The target was RNA 2',3'-cyclic phosphodiesterase from Bacillaceae.

Target sequence: MTGQQTHYFYALELPGETKEILKGTIHSLQGELPFKTWVHPQDLHITLAFLGNAPEAKIQAANEVIDAALKNEASFKMEIDHLGIFGRKDSPRIFWAGLEESAELNDVRDAVFTACVDSGFTLETRPFSPHITIARKWVGEEAFTAVQLEAMNPFKKELTFQAERVVLYKTHLGKSPKYEPITLFPLASRS

Starting minibinder sequence: MIFLDVDLLSELEAASYLQEYIEKNPEEFEEFKEYYSDEYLFFQQAEFDPNDIFELFQEFLKERQ

Folding the sequences together gives this model.
Amino acid sequence: MTGQQTHYFYALELPGETKEILKGTIHSLQGELPFKTWVHPQDLHITLAFLGNAPEAKIQAANEVIDAALKNEASFKMEIDHLGIFGRKDSPRIFWAGLEESAELNDVRDAVFTACVDSGFTLETRPFSPHITIARKWVGEEAFTAVQLEAMNPFKKELTFQAERVVLYKTHLGKSPKYEPITLFPLASRS
Amino acid sequence: MIFLDVDLLSELEAASYLQEYIEKNPEEFEEFKEYYSDEYLFFQQAEFDPNDIFELFQEFLKERQ
């Protein structure tokens, strides 16, 4: 009965080619930046809406609304162009690859968010901060500094990809990779 | 109250202890969520692992001792 540690979230999927490029980037950064945990390449994603632990029937209802909403959203280009952090500036908790502003991503996020709320989910209402988490918890002996972000930025030439699907992921704590794709929501093809 | 070295815990152990500490300190957990609201926001976007949340919650509880 109890699905211990079972969390669900909707995310924009990164293409496999993009994950492979980021895998190489992560490997290089690991050699220079002492973060405790680095994200498995298959777990890389852009979170759109976190549902947490919710009944499967409620998630299925949300899936139907999202499926209908996203059939009208076209695939689009995304650009990864910088590094960033969340948490304390001298000891960040989240280290991420950042994205150029995208009206299309905001539209897809708004569609997913609205569908979840219409299905009865209460979601975080603070502004959407799209990013790709790549590492967690600074453990370096010296303080982290903003100079390290600029010096280590591997995206001088932007990394572009085509956003083609939203995915419902299920979290499996204790595994690596930990996110299982449950439902796929393809965006409409551009002609 | 006993404080555990999170670095010695597996992801599943940290999740189990976090749940236990929340159950024993529910009002403190509500305050913790407000105090660490930026970090907790990342949980809402699937950014947390349970080791990070549990470490932060223990730090919060220590400050209230």
């Amino acid at each position: 009965m109890t699905g211990q540690q079972t969390h669900y979230f909707y995310a924009l999927e990164l293409p496999g080619e993009t994950k492979e490029i980021l895998k190489g980037t992560i490997h290089s950064l690991q050699g220079e930046l002492p973060f405790k945990t680095w994200v498995h390449p298959q777990d890389l994603h852009i979170t759109l809406a976190f549902l947490g632990n919710a009944p499967e029937a409620k998630i299925q209802a949300a899936n139907e609304v999202i499926d209908a909403a996203l059939k009208n959203e076209a695939s689009f280009k995304m650009e990864i162009d910088h590094l960033g952090i969340f948490g304390r500036k001298d000891s960040p908790r989240i280290f991420w690859a950042g994205l150029e502003e995208s009206a299309e991503l905001n539209d897809v996020r708004d569609a997913v968010f609205t569908a979840c709320v219409d299905s009865g989910f209460t979601l975080e209402t603070r502004p959407f901060s799209p990013h790709i988490t790549i590492a967690r918890k600074w453990v370096g002996e010296e303080a982290f500094t903003a100079v390290q972000l600029e010096a280590m930025n591997p995206f001088k030439k932007e990394l572009t990809f085509q956003a083609e699907r939203v995915v419902l992921y299920k979290t499996h704590l204790g595994k690596s990779p930990k996110y299982e794709p449950i439902t796929l929501f393809p965006l409409a093809s551009r002609s | 109250m006993i404080f555990l070295d999170v670095d010695l815990l597996s992801e599943l152990e940290a999740a189990s202890y976090l749940q236990e500490y929340i159950e024993k300190n529910p009002e403190e957990f509500e305050e913790f969520k407000e105090y660490y609201s930026d970090e907790y926001l990342f949980f809402q976007q699937a950014e947390f692992d349970p080791n990070d949340i549990f470490e932060l919650f223990q730090e919060f509880l220590k400050e209230r001792q």

All structures and binding effects described here were predicted by computation, not measured.

The first mutant carried A46→G and E47→K in a binder loop. In the starting design, which served as parent, both residues engaged target R136, A46 through a backbone hydrogen bond and E47 through a salt bridge. The pair left the predicted stability of the complex about unchanged, and the parent was kept. Neither new residue held a steady contact, but the binder adopted a different pose, which may have offset the losses.

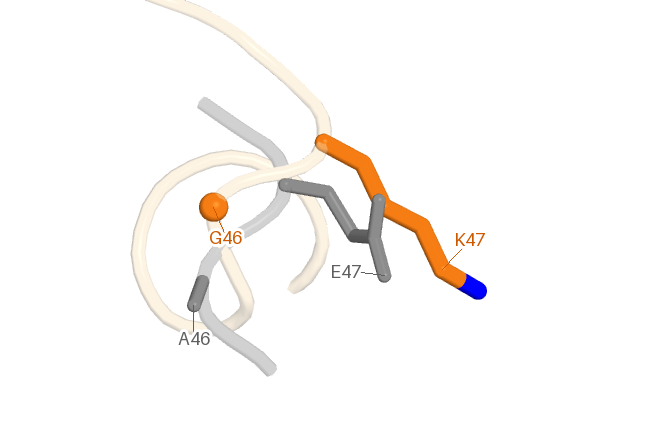
A46→G and E47→K, with the parent laid onto the new pose, old side chains gray and new ones orange; target residues, blue in close-ups, are too distant to appear. Dashes in these pictures mark polar contacts in a single prediction; the text goes by what most predictions agree on, which may be fewer bonds.

The next mutant combined D7→E, E55→W and E59→W. Binder D7 had formed salt bridges with target K36 and K137, and E55 with target R93 and K137, while E59 only grazed that arginine. For predicted binding, the combination was severely detrimental. The mutant could not be placed reliably, so its contacts were unknown. Trading two acids for bulky rings probably suited this positively charged patch poorly.

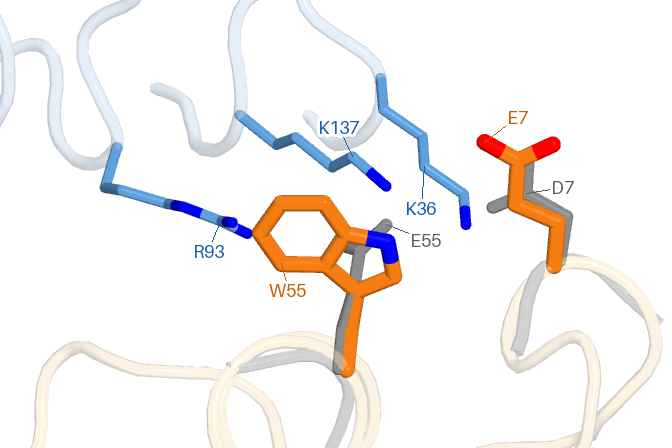
D7→E and E55→W, laid onto the parent's pose, with target K36, R93 and K137.

D38→Y and F43→M replaced an aspartate paired with target R126 and a phenylalanine with no steady partner. This mutant was predicted to bind about as strongly as the parent and was not kept. Binder M43 rested against target R93, but Y38 made no lasting contact, and binder S37 lost its backbone hydrogen bond to target R126. The gain and losses may have cancelled.

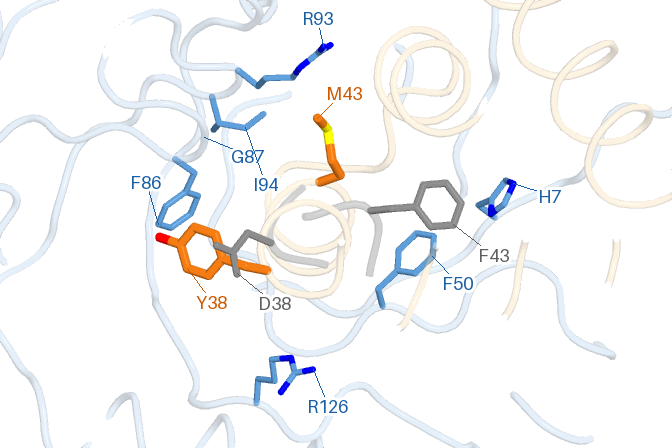
D38→Y and F43→M, with target residues including F86, R93 and R126.

F42→L and E55→Y altered a ring lying against target F86 and I94 and the acid bridging target R93 and K137. When they were modeled, the complex was destabilized. No dependable pose emerged. Leucine offers less hydrophobic surface than phenylalanine, and tyrosine lacks glutamate's charge, so either mutation could have been responsible.

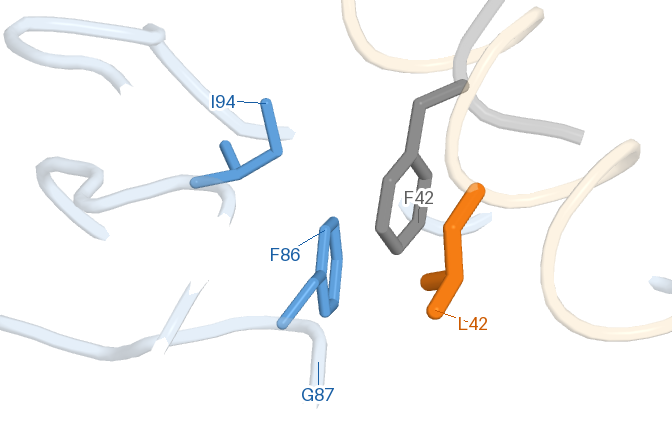
F42→L beside target F86, G87 and I94.

E55→M changed the same bridging glutamate, this time with L56→I, whose leucine had leaned on target R93. Interaction with the target was predicted to be disfavored. The binder's placement was uncertain, but methionine cannot form salt bridges, and β-branched isoleucine may have suited the helix less well than leucine.

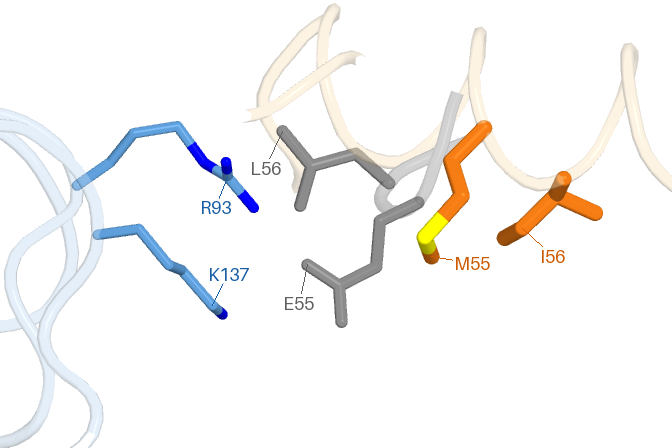
E55→M and L56→I near target R93 and K137.

Q19→L, at a position with no steady target contact, was paired with E55→S at the acid facing target R93 and K137. Binding was expected to decrease relative to the parent. The model settled on no clear pose. Large, medium and small neutral replacements for E55 had now all accompanied losses, suggesting that its charge mattered, although none was tested alone.

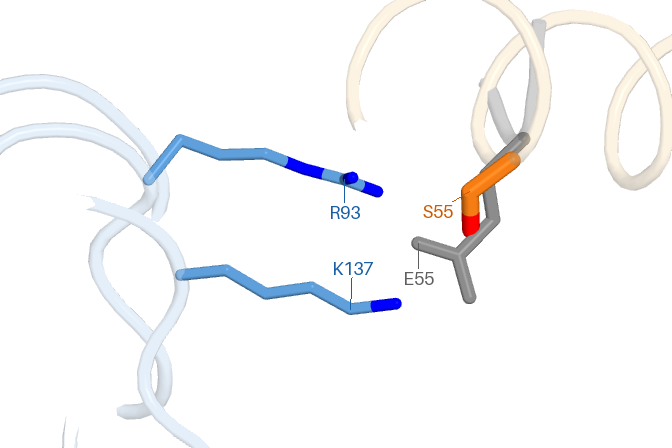
E55→S near target R93 and K137.

F48→N and P50→W changed a binder loop residue without a consistent partner and a proline, at the start of the fourth helix, that touched target L173. Together they destabilized the predicted complex. New contacts could not be assigned with confidence. Proline restricts the backbone, so replacing it may have disturbed both local shape and fit.

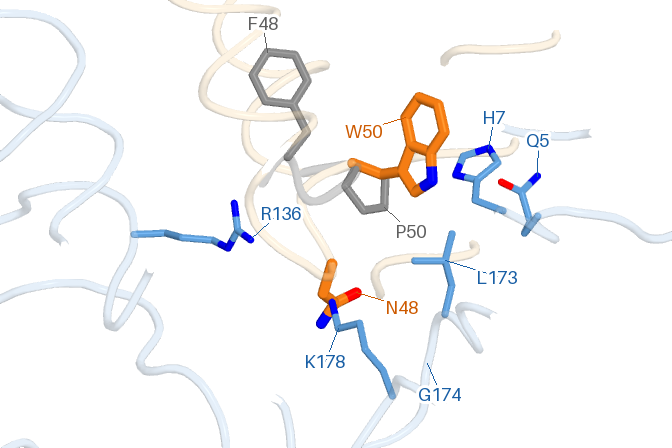
F48→N and P50→W, laid onto the parent's pose, with target residues including H7, R136 and L173.

D7→Q and P50→L replaced the aspartate paired with target K36 and K137 and, again, the proline against target L173. As far as modeled binding went, they were detrimental. No trustworthy pose was found. Glutamine can hydrogen-bond to lysines but cannot balance their charge, and the loss of proline was an equally plausible cause.

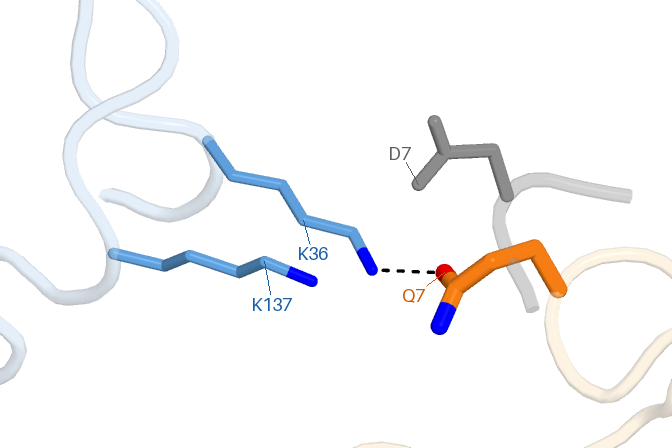
D7→Q beside target K36 and K137.

A15→P and F48→L came next. Binder A15 had only brushed target L173, and F48 had no steady contact. The mutant appeared, in the prediction, to bind less strongly than the parent. Its pose was unresolved. Proline lacks the backbone hydrogen needed for helical hydrogen bonding and may have distorted the first helix.

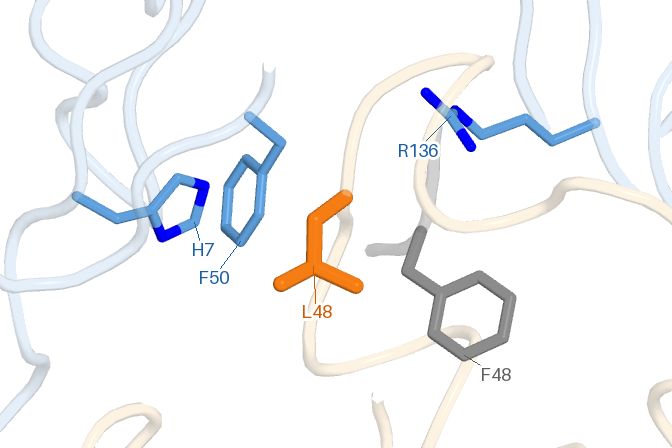
F48→L with target H7, F50 and R136.

L12→F and L56→Q replaced leucines resting on target L173 and R93, respectively. Modeling them gave a less stable complex, with no reliable placement of the binder. The ring may have been too bulky, or glutamine too polar to lie along the arginine's hydrocarbon stem.

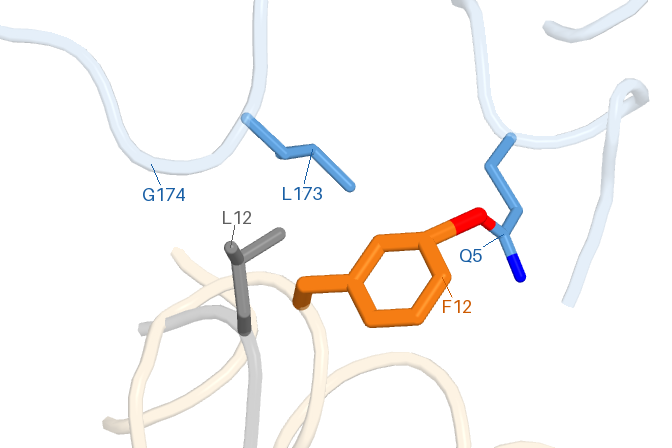
L12→F near target Q5, L173 and G174.

L12→E revisited the leucine on target L173, while E39→I changed a residue with no regular partner. The predicted interaction was essentially unaffected, so the starting design remained the parent. Binder E12 still touched target L173, and I39 reached target G87, but the salt bridges from binder D7 to target K137 and binder D38 to target R126 disappeared. The added packing may have balanced them.

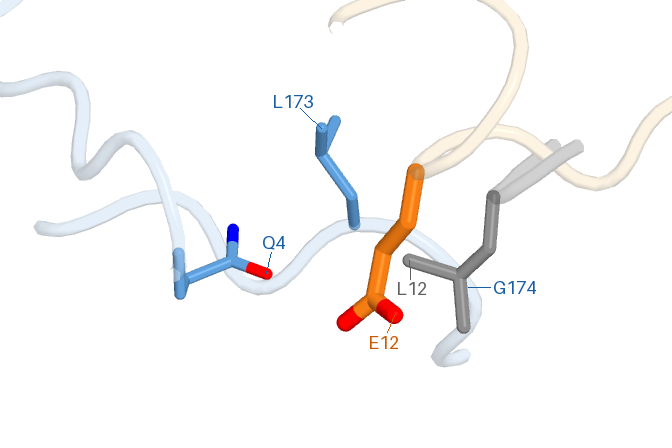
L12→E near target Q4, L173 and G174.

L41→Y and Q44→E lay in the binder's third helix, where L41 had contacted target E124 and R126, and Q44 target F50. Binding was expected to increase, and this mutant became the parent. Both residues kept those partners, and Y41 added a hydrogen bond to the backbone of target P127. Binder Q45 gained a backbone hydrogen bond to target H131 and binder E47 met target T47, though binder D52 lost its salt bridge to target R93. Tyrosine's ability to both pack and hydrogen-bond may have helped, but the two mutations were not separated.

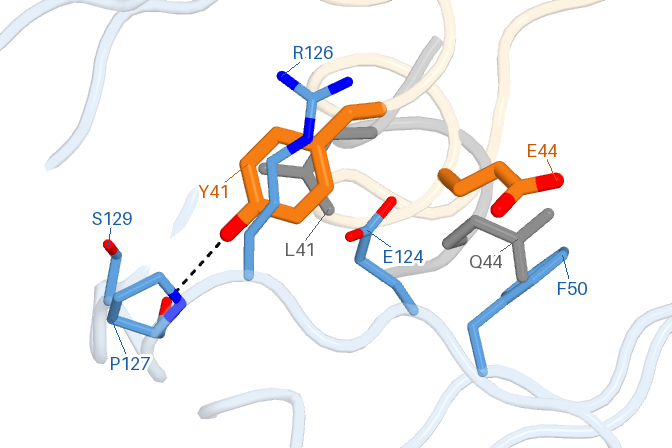
L41→Y and Q44→E with target residues including F50, E124, R126 and P127.

L12→I and F42→W were made in this parent, where L12 touched target Q5 and L173, and F42 touched target F86 and G87. They stabilized the predicted complex and were carried forward. Binder I12 now lay against target L173 and G174, while W42 kept the phenylalanine's partners. A broader ring may have covered that patch better, consistent with the earlier loss involving leucine there, though isoleucine could also have contributed.

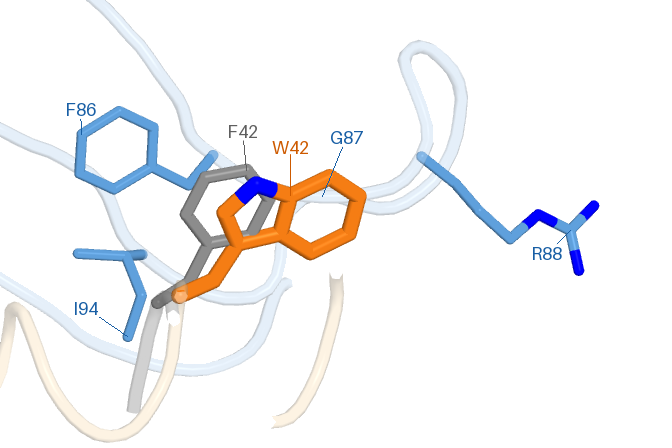
F42→W beside target F86, G87, R88 and I94.

Y35→K, A46→G and N51→R followed. Of the old residues, only A46 had steady contacts, touching target I94 and hydrogen-bonding through its backbone to target R136. The set was detrimental to predicted binding and was dropped. The pose shifted, G46 merely skimmed target F50 and R136, and neither new basic residue found a partner. Binder W42 and E47 gained contact with target I94, and E47 bonded to target H131, but binder I12, E44 and Q45 lost their respective contacts with target G174, F50 and H131. Added positive charge may also have been unwelcome near a basic surface.

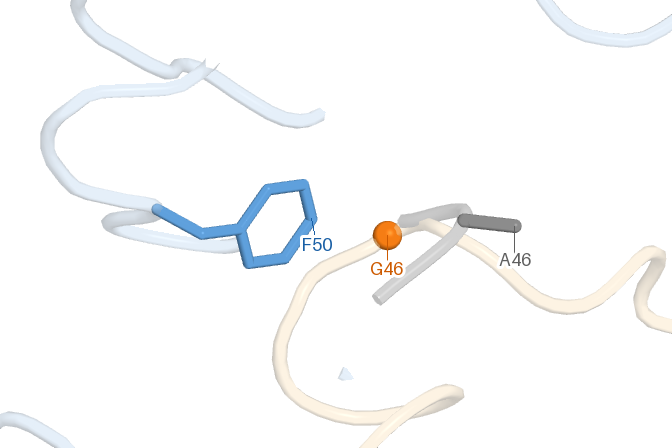
A46→G, with the parent laid onto the new pose, beside target F50.

L9→M and Y17→K changed two residues lacking steady target contacts. The mutant was computed to bind about as strongly as the parent, which was retained. Binder L18 gained a contact with target G3, but neither new side chain engaged the target, probably explaining the level result.

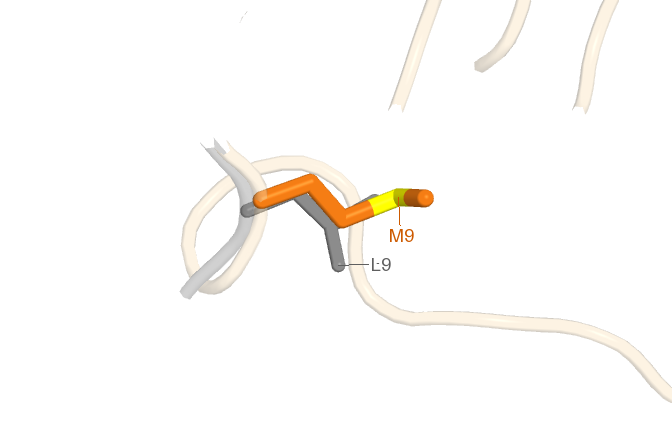
L9→M, with no target residue near enough to draw.

Y35→K and A46→G were then combined with F48→M. In the parent, Y35 had no steady partner, A46 engaged target I94 and R136, and F48 lay against target H7 and F50. When this set was modeled, the complex was stabilized, and the mutant became the parent. In a shifted pose, M48 rested on target R93, G46 made only glancing contacts and K35 no steady ones. Binder W42 gained target R93 and I94, and binder E47 also reached target I94. Binder I12 left target G174, and binder E44 left both target F50 and the like-charged target E124. Flexible methionine may have eased this rearrangement, but the earlier mutant sharing Y35→K and A46→G also carried N51→R, so the comparison did not isolate it.

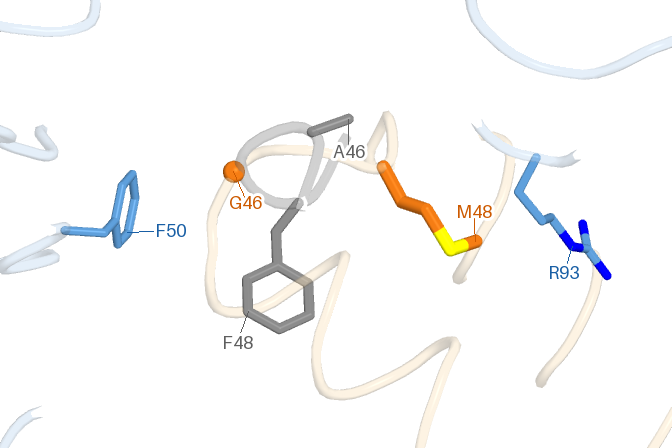
A46→G and F48→M, with the parent laid onto the new pose, near target F50 and R93.

I12→E, Y41→S and Q45→E were tried together. Binder I12 had touched target L173, Y41 had covered target E124 and R126, and Q45 had grazed target F50 and E124. Binding was expected to fall sharply relative to the parent. The binder took a different pose, with E12 against target F50 and neither S41 nor E45 in steady contact. Glutamate at position 12 had been tolerated before, so the lost ring or a new acid near target E124 seemed likelier causes.

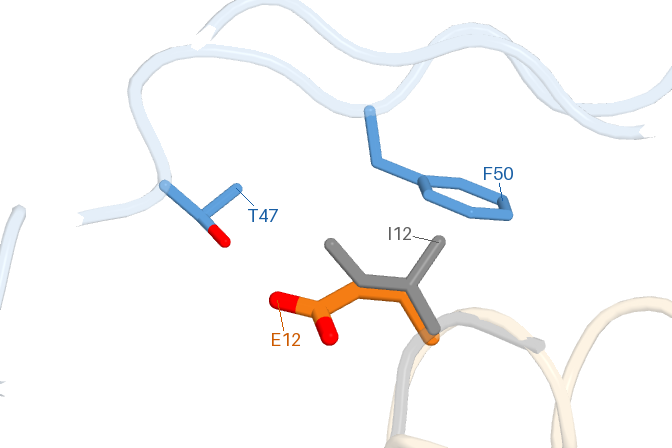
I12→E, with the parent laid onto the new pose, near target T47 and F50.

The best design overall carried L12→I, Y35→K, L41→Y, F42→W, Q44→E, A46→G and F48→M. It had a confidently modeled interface and was predicted to bind far better than the start.

Final sequence: MIFLDVDLLSEIEAASYLQEYIEKNPEEFEEFKEKYSDEYYWFEQGEMDPNDIFELFQEFLKERQ

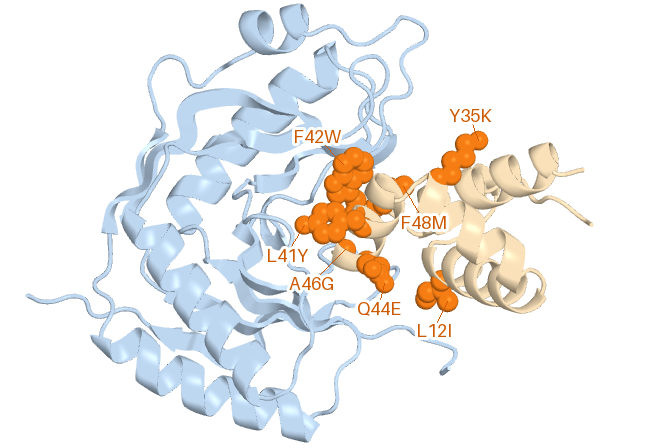
The final complex, with the target pale blue, the binder pale orange and side chains that differ from the start as orange spheres.

The predictions favored a binder that met this target's basic residues with acids. In the final model, binder D7 paired with target K36, E11 with target K178, D38 with target R126, D52 with target R93 and K137, and E55 with target K137. Binder E47 hydrogen-bonded to target H131, T133 and, through the backbone, R136, while binder D49 bonded to target T37.

For packing, the predictions favored large aromatics in the third helix: tyrosine at binder position 41 against target E124 and R126, and tryptophan at 42 against target F86, G87, R93 and I94. Isoleucine at 12 and proline at 50 suited target L173, and methionine at 48, alongside glycine at 46, suited target R93. Because mutations always came in groups, these preferences remained inferences. With that caution, the predictions argued against replacing binder D7, E55, P50 or L56, shrinking the side chains at 41 or 42, and putting proline inside the first helix.